# A nanobody against a class I cytochrome c: review of the interface

The binder covered a surface of a class I cytochrome c from Pseudomonadota made up of lysine-rich helices, short strands and the loops beside them. The binder was a nanobody (VHH), and it met this surface with both its CDR loops and its framework. All structures and binding outcomes described here were computed, and none was measured.

Target sequence: MKLLTTLFLAGGLMTASFAYAAPDADAAQALLKKSNCTKCHSVDKKKDGPAYKEVAKKYKGKADAEAKLLTHITTGPMIEIDGVKEEHSKVKSSDVAEQKNLVQWILSL

Starting design: EVQLVESGGGLVQPGGSLTLSCAASGSIISSYALAWYRQAPGKKRELVAGINSRDSAAYMDSVKGRFTISRDNAKNSVYLQMNSLRAEDTAVYYCTALDGRGRGIDETLYWGQGTLVTVSS

A model of the two together, with the target as the first chain:
Amino acid sequence: MKLLTTLFLAGGLMTASFAYAAPDADAAQALLKKSNCTKCHSVDKKKDGPAYKEVAKKYKGKADAEAKLLTHITTGPMIEIDGVKEEHSKVKSSDVAEQKNLVQWILSL
Amino acid sequence: EVQLVESGGGLVQPGGSLTLSCAASGSIISSYALAWYRQAPGKKRELVAGINSRDSAAYMDSVKGRFTISRDNAKNSVYLQMNSLRAEDTAVYYCTALDGRGRGIDETLYWGQGTLVTVSS
């Protein structure tokens, strides 16, 4: 009994900084706004760009989903909307952790 | 349908320079977004630099001012000039190409097989 109690209790549950295990939604949404992504995207509804839930659904189970989205938001590829080509906006962050957090938050929806 | 072959990796001393090259075949990549990824031993793969079809480049903070990505559409190629190399730059470097016509849905990301860069004294 005392071996089990000493093991479990003190434990890692109290290291409340484990935000790393799941995406930080507040930070992701802040980066979206800073980057003006909401002009073309929303979580639930298609606008000029797809809804983020549609993106998450399409990439469900895909091994390189993170890399596809990272490449998309960091390079700003040429996209086509209703026959008009334009440059996709780049995320306004060069911090890899912020970029990955945003991508993982999108994929979690 | 796009095949990417990296070259130019090798052993270099800290402070040294290397140029990585990536030749594409099977399709013209002039309209693709291109990027370099790297994976150090025991680490997750990370984006290093990217460049779109209009030559607009972006870099991760750790390589800004030291690395330069460029593309040469006439040679169907992308390059990474790496200067002021550090031990933490040791990794396998991968070339990638993204067809952006899917607008973040159902896009295809092509990968090369990688080239090893070792920075060691």

Numbering is sequential along each chain and follows no antibody scheme. Every substitution was in the binder, and each trial was built on the best design so far and compared with it.

## The CDR loops and the helical face

Trial 1 combined A35H and D106F. A35 in CDR1 had only grazed target T71, while D106 in CDR3 had rested on target K58 and made a backbone hydrogen bond to target Y59. The pair was predicted to be strongly unfavorable for binding. No reliable pose emerged, so crowding by either larger side chain remained a guess.

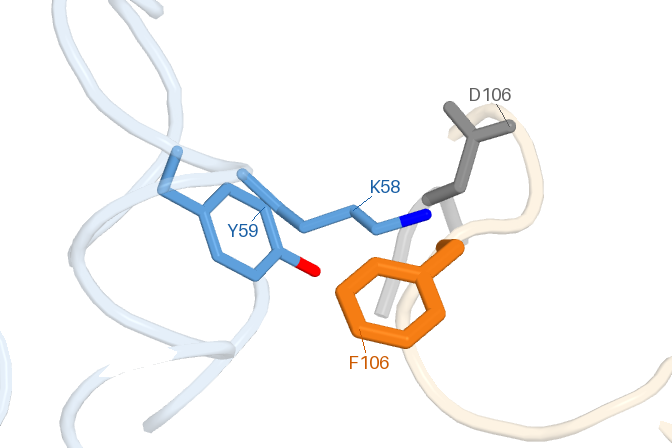
D106F near target K58 and Y59, with the old side chain gray, the new one orange and target residues blue. These views use one predicted model apiece and draw its polar contacts as dashes; the text follows the consensus of the predictions, so the two can differ.

Trial 2 made A33Q and A58Q. A33 in CDR1 had sat against target T75 and P77, and A58 in CDR2 had brushed target T74 and K90. These substitutions greatly weakened predicted affinity. The binder could not be placed with confidence, perhaps because one or both sites lacked room for glutamine.

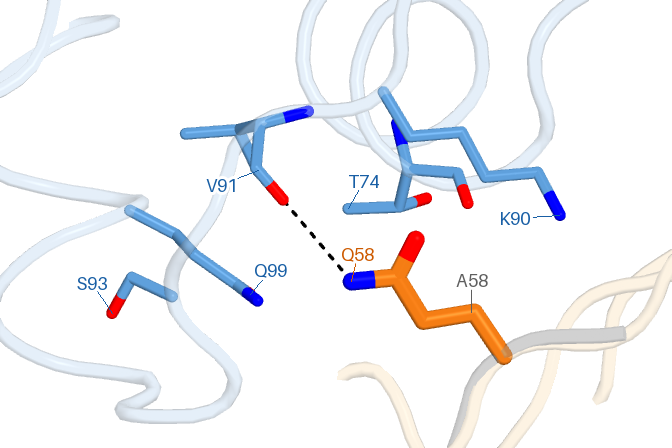
A58Q with target T74, K90, V91, S93 and Q99.

Trial 3 paired R103Y with E107D in CDR3. R103 had made only glancing contacts, including target I79 to I81. E107 had packed against and hydrogen-bonded to target H72, with a backbone bond to target K68. In the model, the pair likely left complex formation unaffected. Y103 settled on target I79 and E80, while the shorter D107 lost H72, so a gain may have offset a loss.

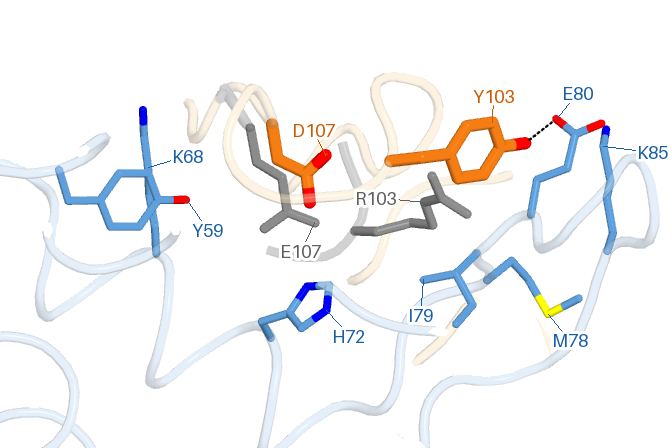
R103Y and E107D among target residues including K68, H72, I79 and E80.

Trial 4 introduced G104Y and L109V. The G104 backbone had bonded to target Y59, and L109 had lain across target A67, K68 and T71. Relative to the best design so far, computed affinity was sharply lowered, with no dependable pose. The loop may have needed the flexibility of glycine, although this trial did not separate the substitutions.

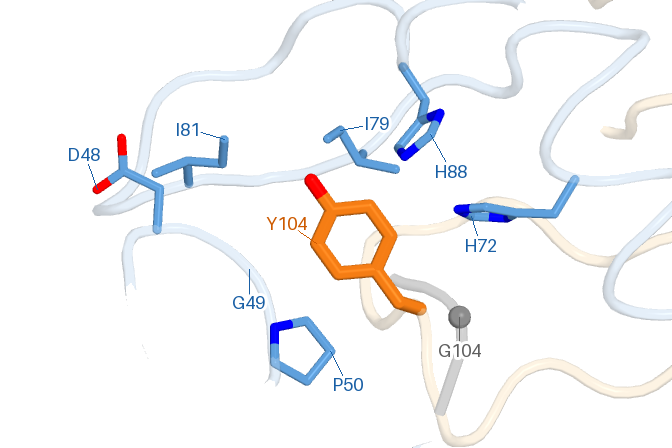
G104Y among target residues including P50, H72, I79 and I81.

Trial 5 combined A57G and L109R. A57 had made a backbone hydrogen bond to target K90, and L109 had covered the helix at target A67, K68 and T71. Owing to the pair, the modelled complex weakened greatly and had no trustworthy arrangement. A positive charge beside target K68 or a looser CDR2 could have been responsible.

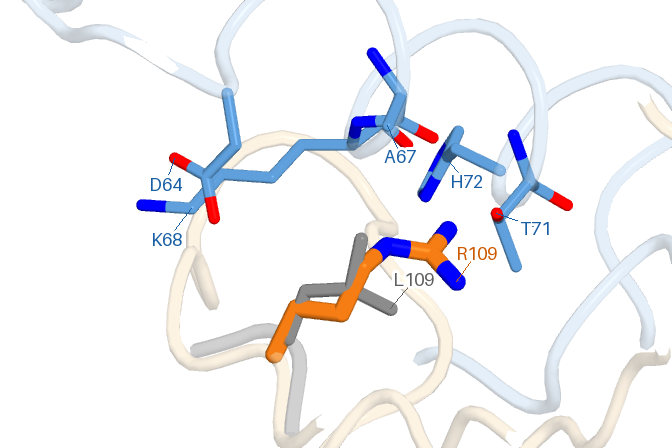
L109R, with the variant laid onto the earlier design's pose, near target D64, A67, K68 and T71.

Trial 6 made A57T and E107L, still on the starting design. A57 had bonded to target K90, and E107 to target K68 and H72. The pair was predicted to be favorable for binding and was carried forward. T57 kept its backbone bond, while L107 packed against target Y59, K68 and H72, with backbone bonds to Y59 and K68. Binder I105 gained a backbone bond to target Y59, and binder D106 a salt bridge to target K58. Leucine plausibly suited these aromatic rings and the lysine's hydrocarbon stem, though T57 may have contributed.

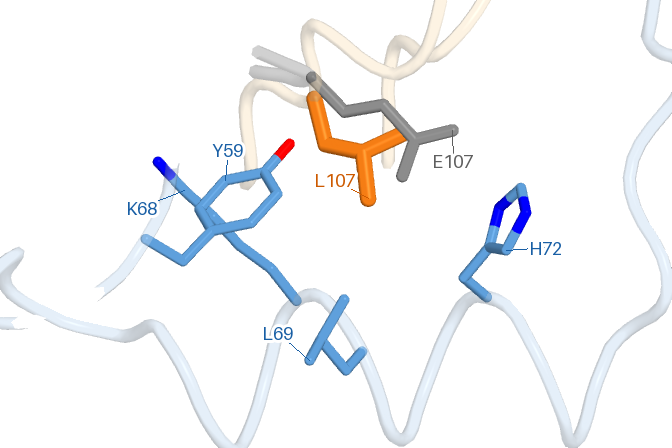
E107L with target Y59, K68, L69 and H72.

## CDR3 between target Y59 and D82

Trial 7 paired Y32F with G100V. Y32 had no lasting target contact, and G100 had just reached target M78. The substitutions greatly improved predicted affinity, and both joined the best design so far. F32 stayed out of steady contact, but V100 packed against target P77. Binder R103 now lay on target I81 and formed a salt bridge with target D82, while binder D106 lost its packing on target K58. Valine may have both added nonpolar contact and steadied CDR3, although its effect was not isolated.

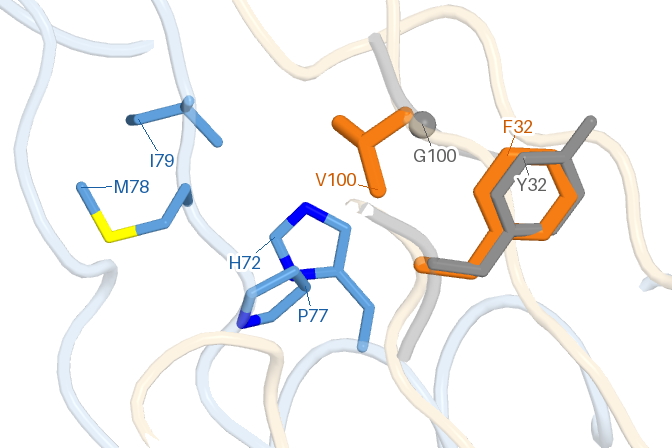
G100V and Y32F with target H72, P77, M78 and I79.

Trial 8 made V100A and L107E. V100 had contacted target P77, and L107 target Y59, K68 and H72. By the prediction, the pair likely disfavored complex formation. A100 still reached P77 and E107 bonded to H72, but position 107 lost target Y59, and binder R103 lost target I81 and D82. Less nonpolar bulk may have left the loop poorly seated.

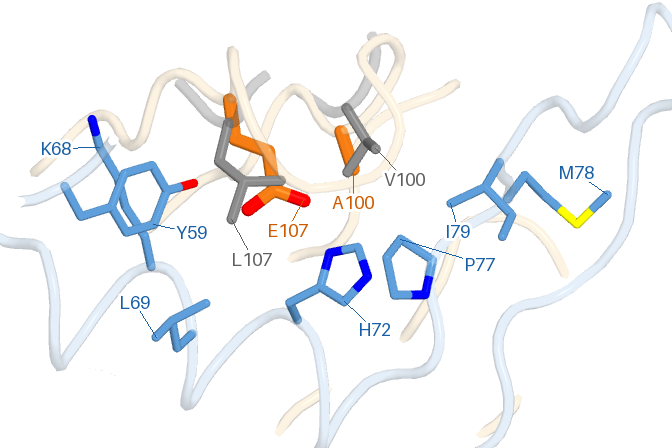
L107E and V100A among target residues including Y59, K68, H72 and P77.

Trial 9 introduced R101S and L107P. R101 had no stable target partner, whereas L107 had lain among target Y59, K68 and H72. Expected affinity fell far below that of the best design so far. S101 remained unengaged, and P107 kept only the backbone bond to K68. Binder D106 traded its salt bridge with target K58 for bridges to K62 and K68, and binder R103 left target I81 and D82. Proline probably removed useful packing and distorted the loop.

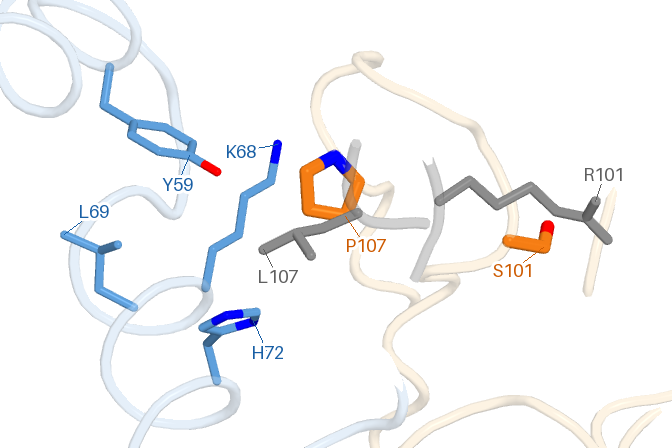
L107P and R101S with target Y59, K68, L69 and H72.

## CDR2 and CDR3 along target D64 to M78

Trial 10 combined I51L and S53Q in CDR2, where the old residues had skimmed target T75 and M78, respectively. The modelled complex stayed about as stable as before. L51 remained marginal, while Q53 packed against target P77 and M78 and bonded to the M78 backbone. Binder N52 lost its bond to the target T75 backbone, which may have cancelled the gains. Neither substitution was kept.

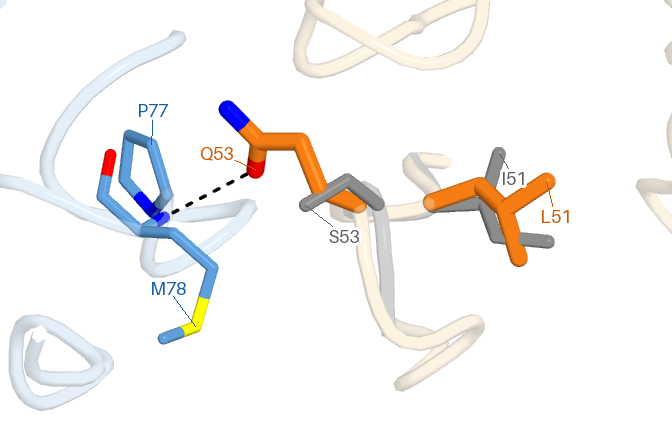
S53Q and I51L with target P77 and M78.

Trial 11 made S53R and G104P. S53 had lightly touched target M78, and the G104 backbone by then bonded to target H72. The pair was computed to be highly unfavorable for binding. R53 packed against M78, but P104 lost the bond and merely grazed target E80. Binder R103 came near the like charge of target K58, and binder D61 lost its backbone bond to target S94. As in trial 4, the loop may have required a shape that glycine adopts most easily.

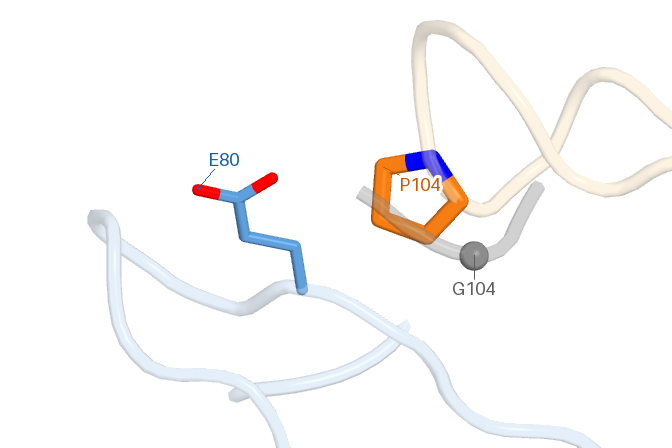
G104P near target E80, with the old binder laid onto the new pose.

Trial 12 paired Y59F with L109V. The binder's own Y59 had brushed target S94, and L109 had covered target A67, K68 and T71. The substitutions left predicted affinity essentially as it was and were not retained. F59 stayed peripheral, and V109 packed against target D64 and K68. A smaller nonpolar residue thus seemed acceptable at 109, making G104Y the likelier cause of the loss in trial 4, albeit in a different background.

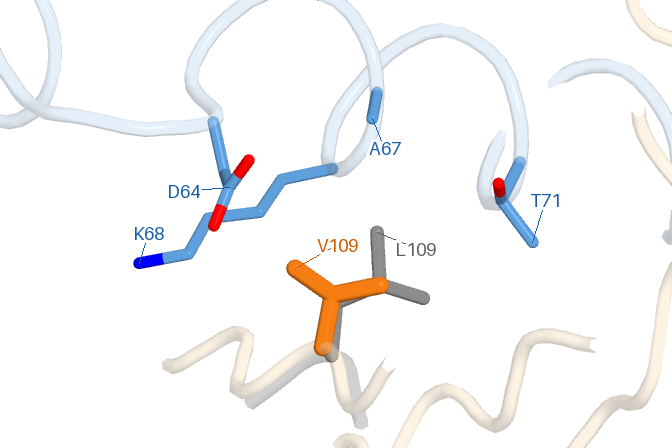
L109V with target D64, A67, K68 and T71.

Trial 13 introduced R54G and V100P, whose predecessors had rested on target M78 and P77, respectively. In the model, the pair likely hindered complex formation. P100 kept P77, but G54 had no steady contact. Binder R103 lost target I81 and D82, and binder L107 its packing on target Y59. Either the uncovered methionine or a reshaped CDR3 could have explained the decline.

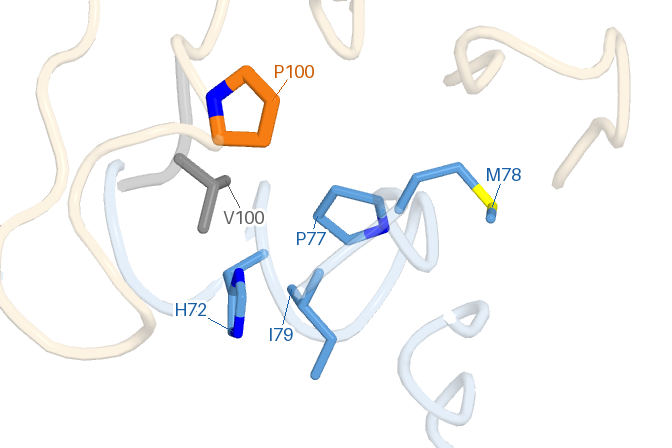
V100P with target H72, P77, M78 and I79.

Trial 14 made L98Y and L107W. L98 had lain on target T71 and H72, and L107 on target Y59, K68 and H72. Against the best design so far, predicted affinity was neither clearly raised nor lowered, and the pair was set aside. Y98 added target K68 and P77 and a hydrogen bond to H72, while W107 packed against target V55, Y59 and H72. The region apparently had room for aromatic rings, but binder A33 and N52 lost target T75, possibly offsetting any benefit.

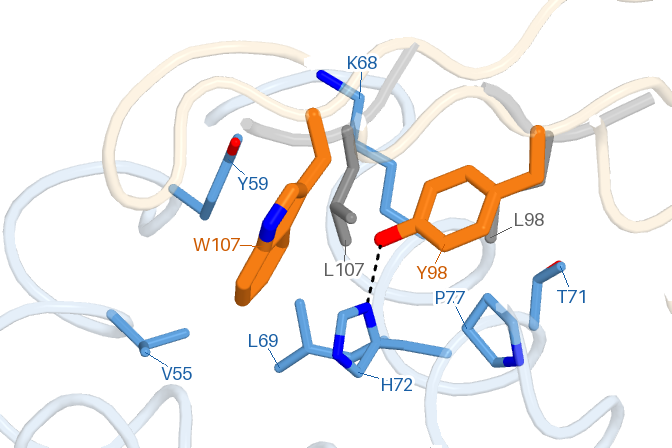
L107W and L98Y among target residues including V55, Y59, T71, H72 and P77.

## The strands and their charged neighbors

Trial 15 combined N52I and R54Q. N52 had hydrogen-bonded to target E87 and the backbone of target T75 and G76, and R54 had leaned on target M78. With these substitutions, the predicted complex weakened severely. I52 packed in the same place, but its side chain could form no hydrogen bonds, and Q54 lost M78. Covering polar groups without bonding to them was a plausible cost.

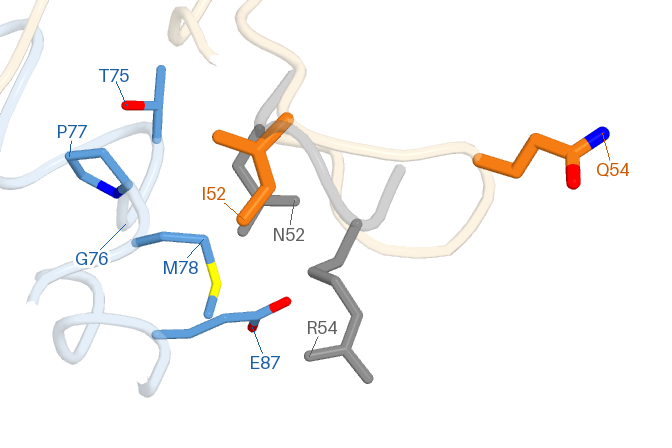
N52I and R54Q with target T75, G76, P77, M78 and E87.

Trial 16 made R54P and R103H. R54 had contacted target M78. R103 had lain on target I81 and paired with target D82, though close to the positive target K46. The pair was predicted to be unfavorable for binding. P54 had no lasting contact, and H103 only skimmed target E80. Neither replacement seemed able to match the reach of arginine, and histidine is usually uncharged.

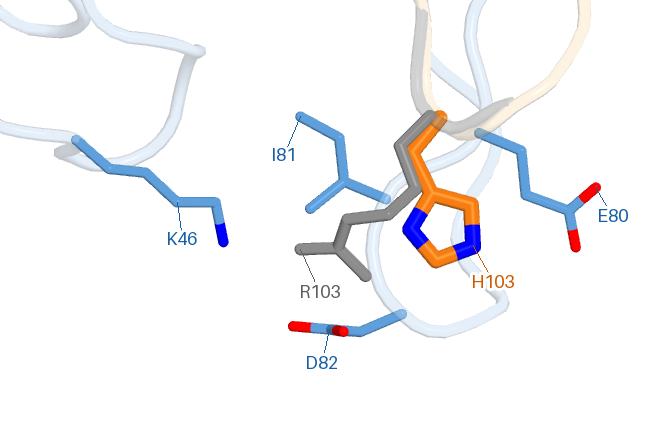
R103H with target K46, E80, I81 and D82.

Trial 17 paired D55L with R101S, at positions without steady target contacts. The substitutions left computed affinity about the same and were not kept. Neither new residue engaged the target, which probably explained the tolerance. This also pointed to L107P as the main liability in trial 9.

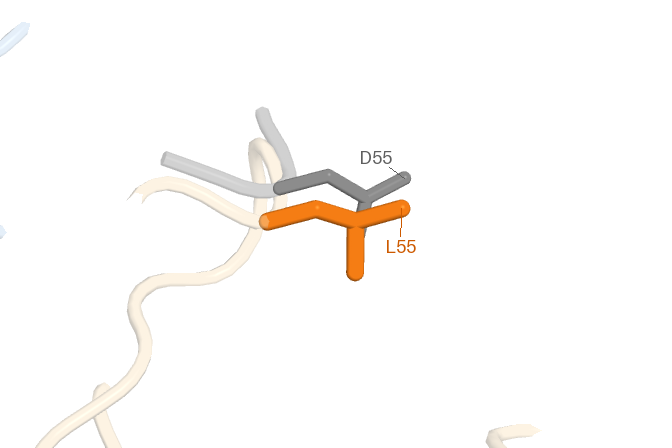
D55L, with no target residue close enough to be drawn.

Trial 18 introduced S56E and R103F. S56 had hydrogen-bonded to target K90, and R103 had held target I81 and D82. By the prediction, the pair likely disfavored complex formation by a wide margin. E56 formed a salt bridge with K90 but sat near the negative target E87. Binder R54 paired with E87, while binder N52 and T57 lost their bonds to E87 and K90, respectively. F103 made only glancing contacts. Repulsion at CDR2 and loss of the D82 bridge may both have mattered.

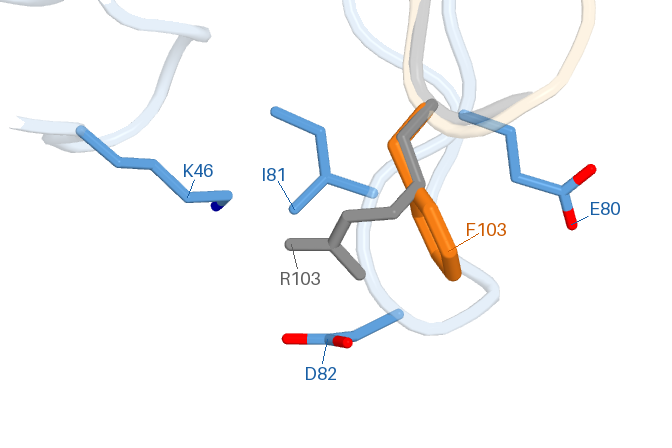
R103F with target K46, E80, I81 and D82.

## The interface as a whole

The best design overall came from trial 7. It carried Y32F, A57T, G100V and E107L and was predicted to bind far better than the starting design, with a confidently modelled interface.

Final design: EVQLVESGGGLVQPGGSLTLSCAASGSIISSFALAWYRQAPGKKRELVAGINSRDSTAYMDSVKGRFTISRDNAKNSVYLQMNSLRAEDTAVYYCTALDVRGRGIDLTLYWGQGTLVTVSS

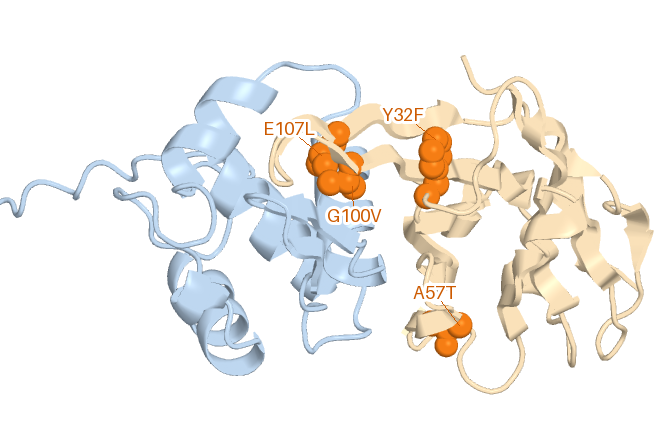
The whole final complex, with the target pale blue, the binder pale orange and side chains that differ from the start as orange spheres.

In CDR3, the predictions favored a sizeable nonpolar residue at binder 107 against target Y59 and H72, valine at 100 against target P77, glycine at 104, and arginine at 103 once it could reach target I81 and D82. Leucines at binder 98 and 109 covered the helix around target T71, with tyrosine and valine, respectively, tolerated. In CDR2, they favored hydrogen bonding from N52, the long R54 side chain over target M78, and a small neutral residue at 56 near target E87 and K90. Binder framework residues Y37, L47, M60, D61 and W111 also carried contacts but were never varied.

The predictions disfavored variants with larger residues at binder 33, 35 or 58, phenylalanine at 106, arginine at 109, glutamate at 56, or proline at the loop positions tried. Substitutions always came in pairs, so each positional preference remained an inference. Overall, the models favored nonpolar packing in CDR3 that left the hydrogen bonds of N52 in place.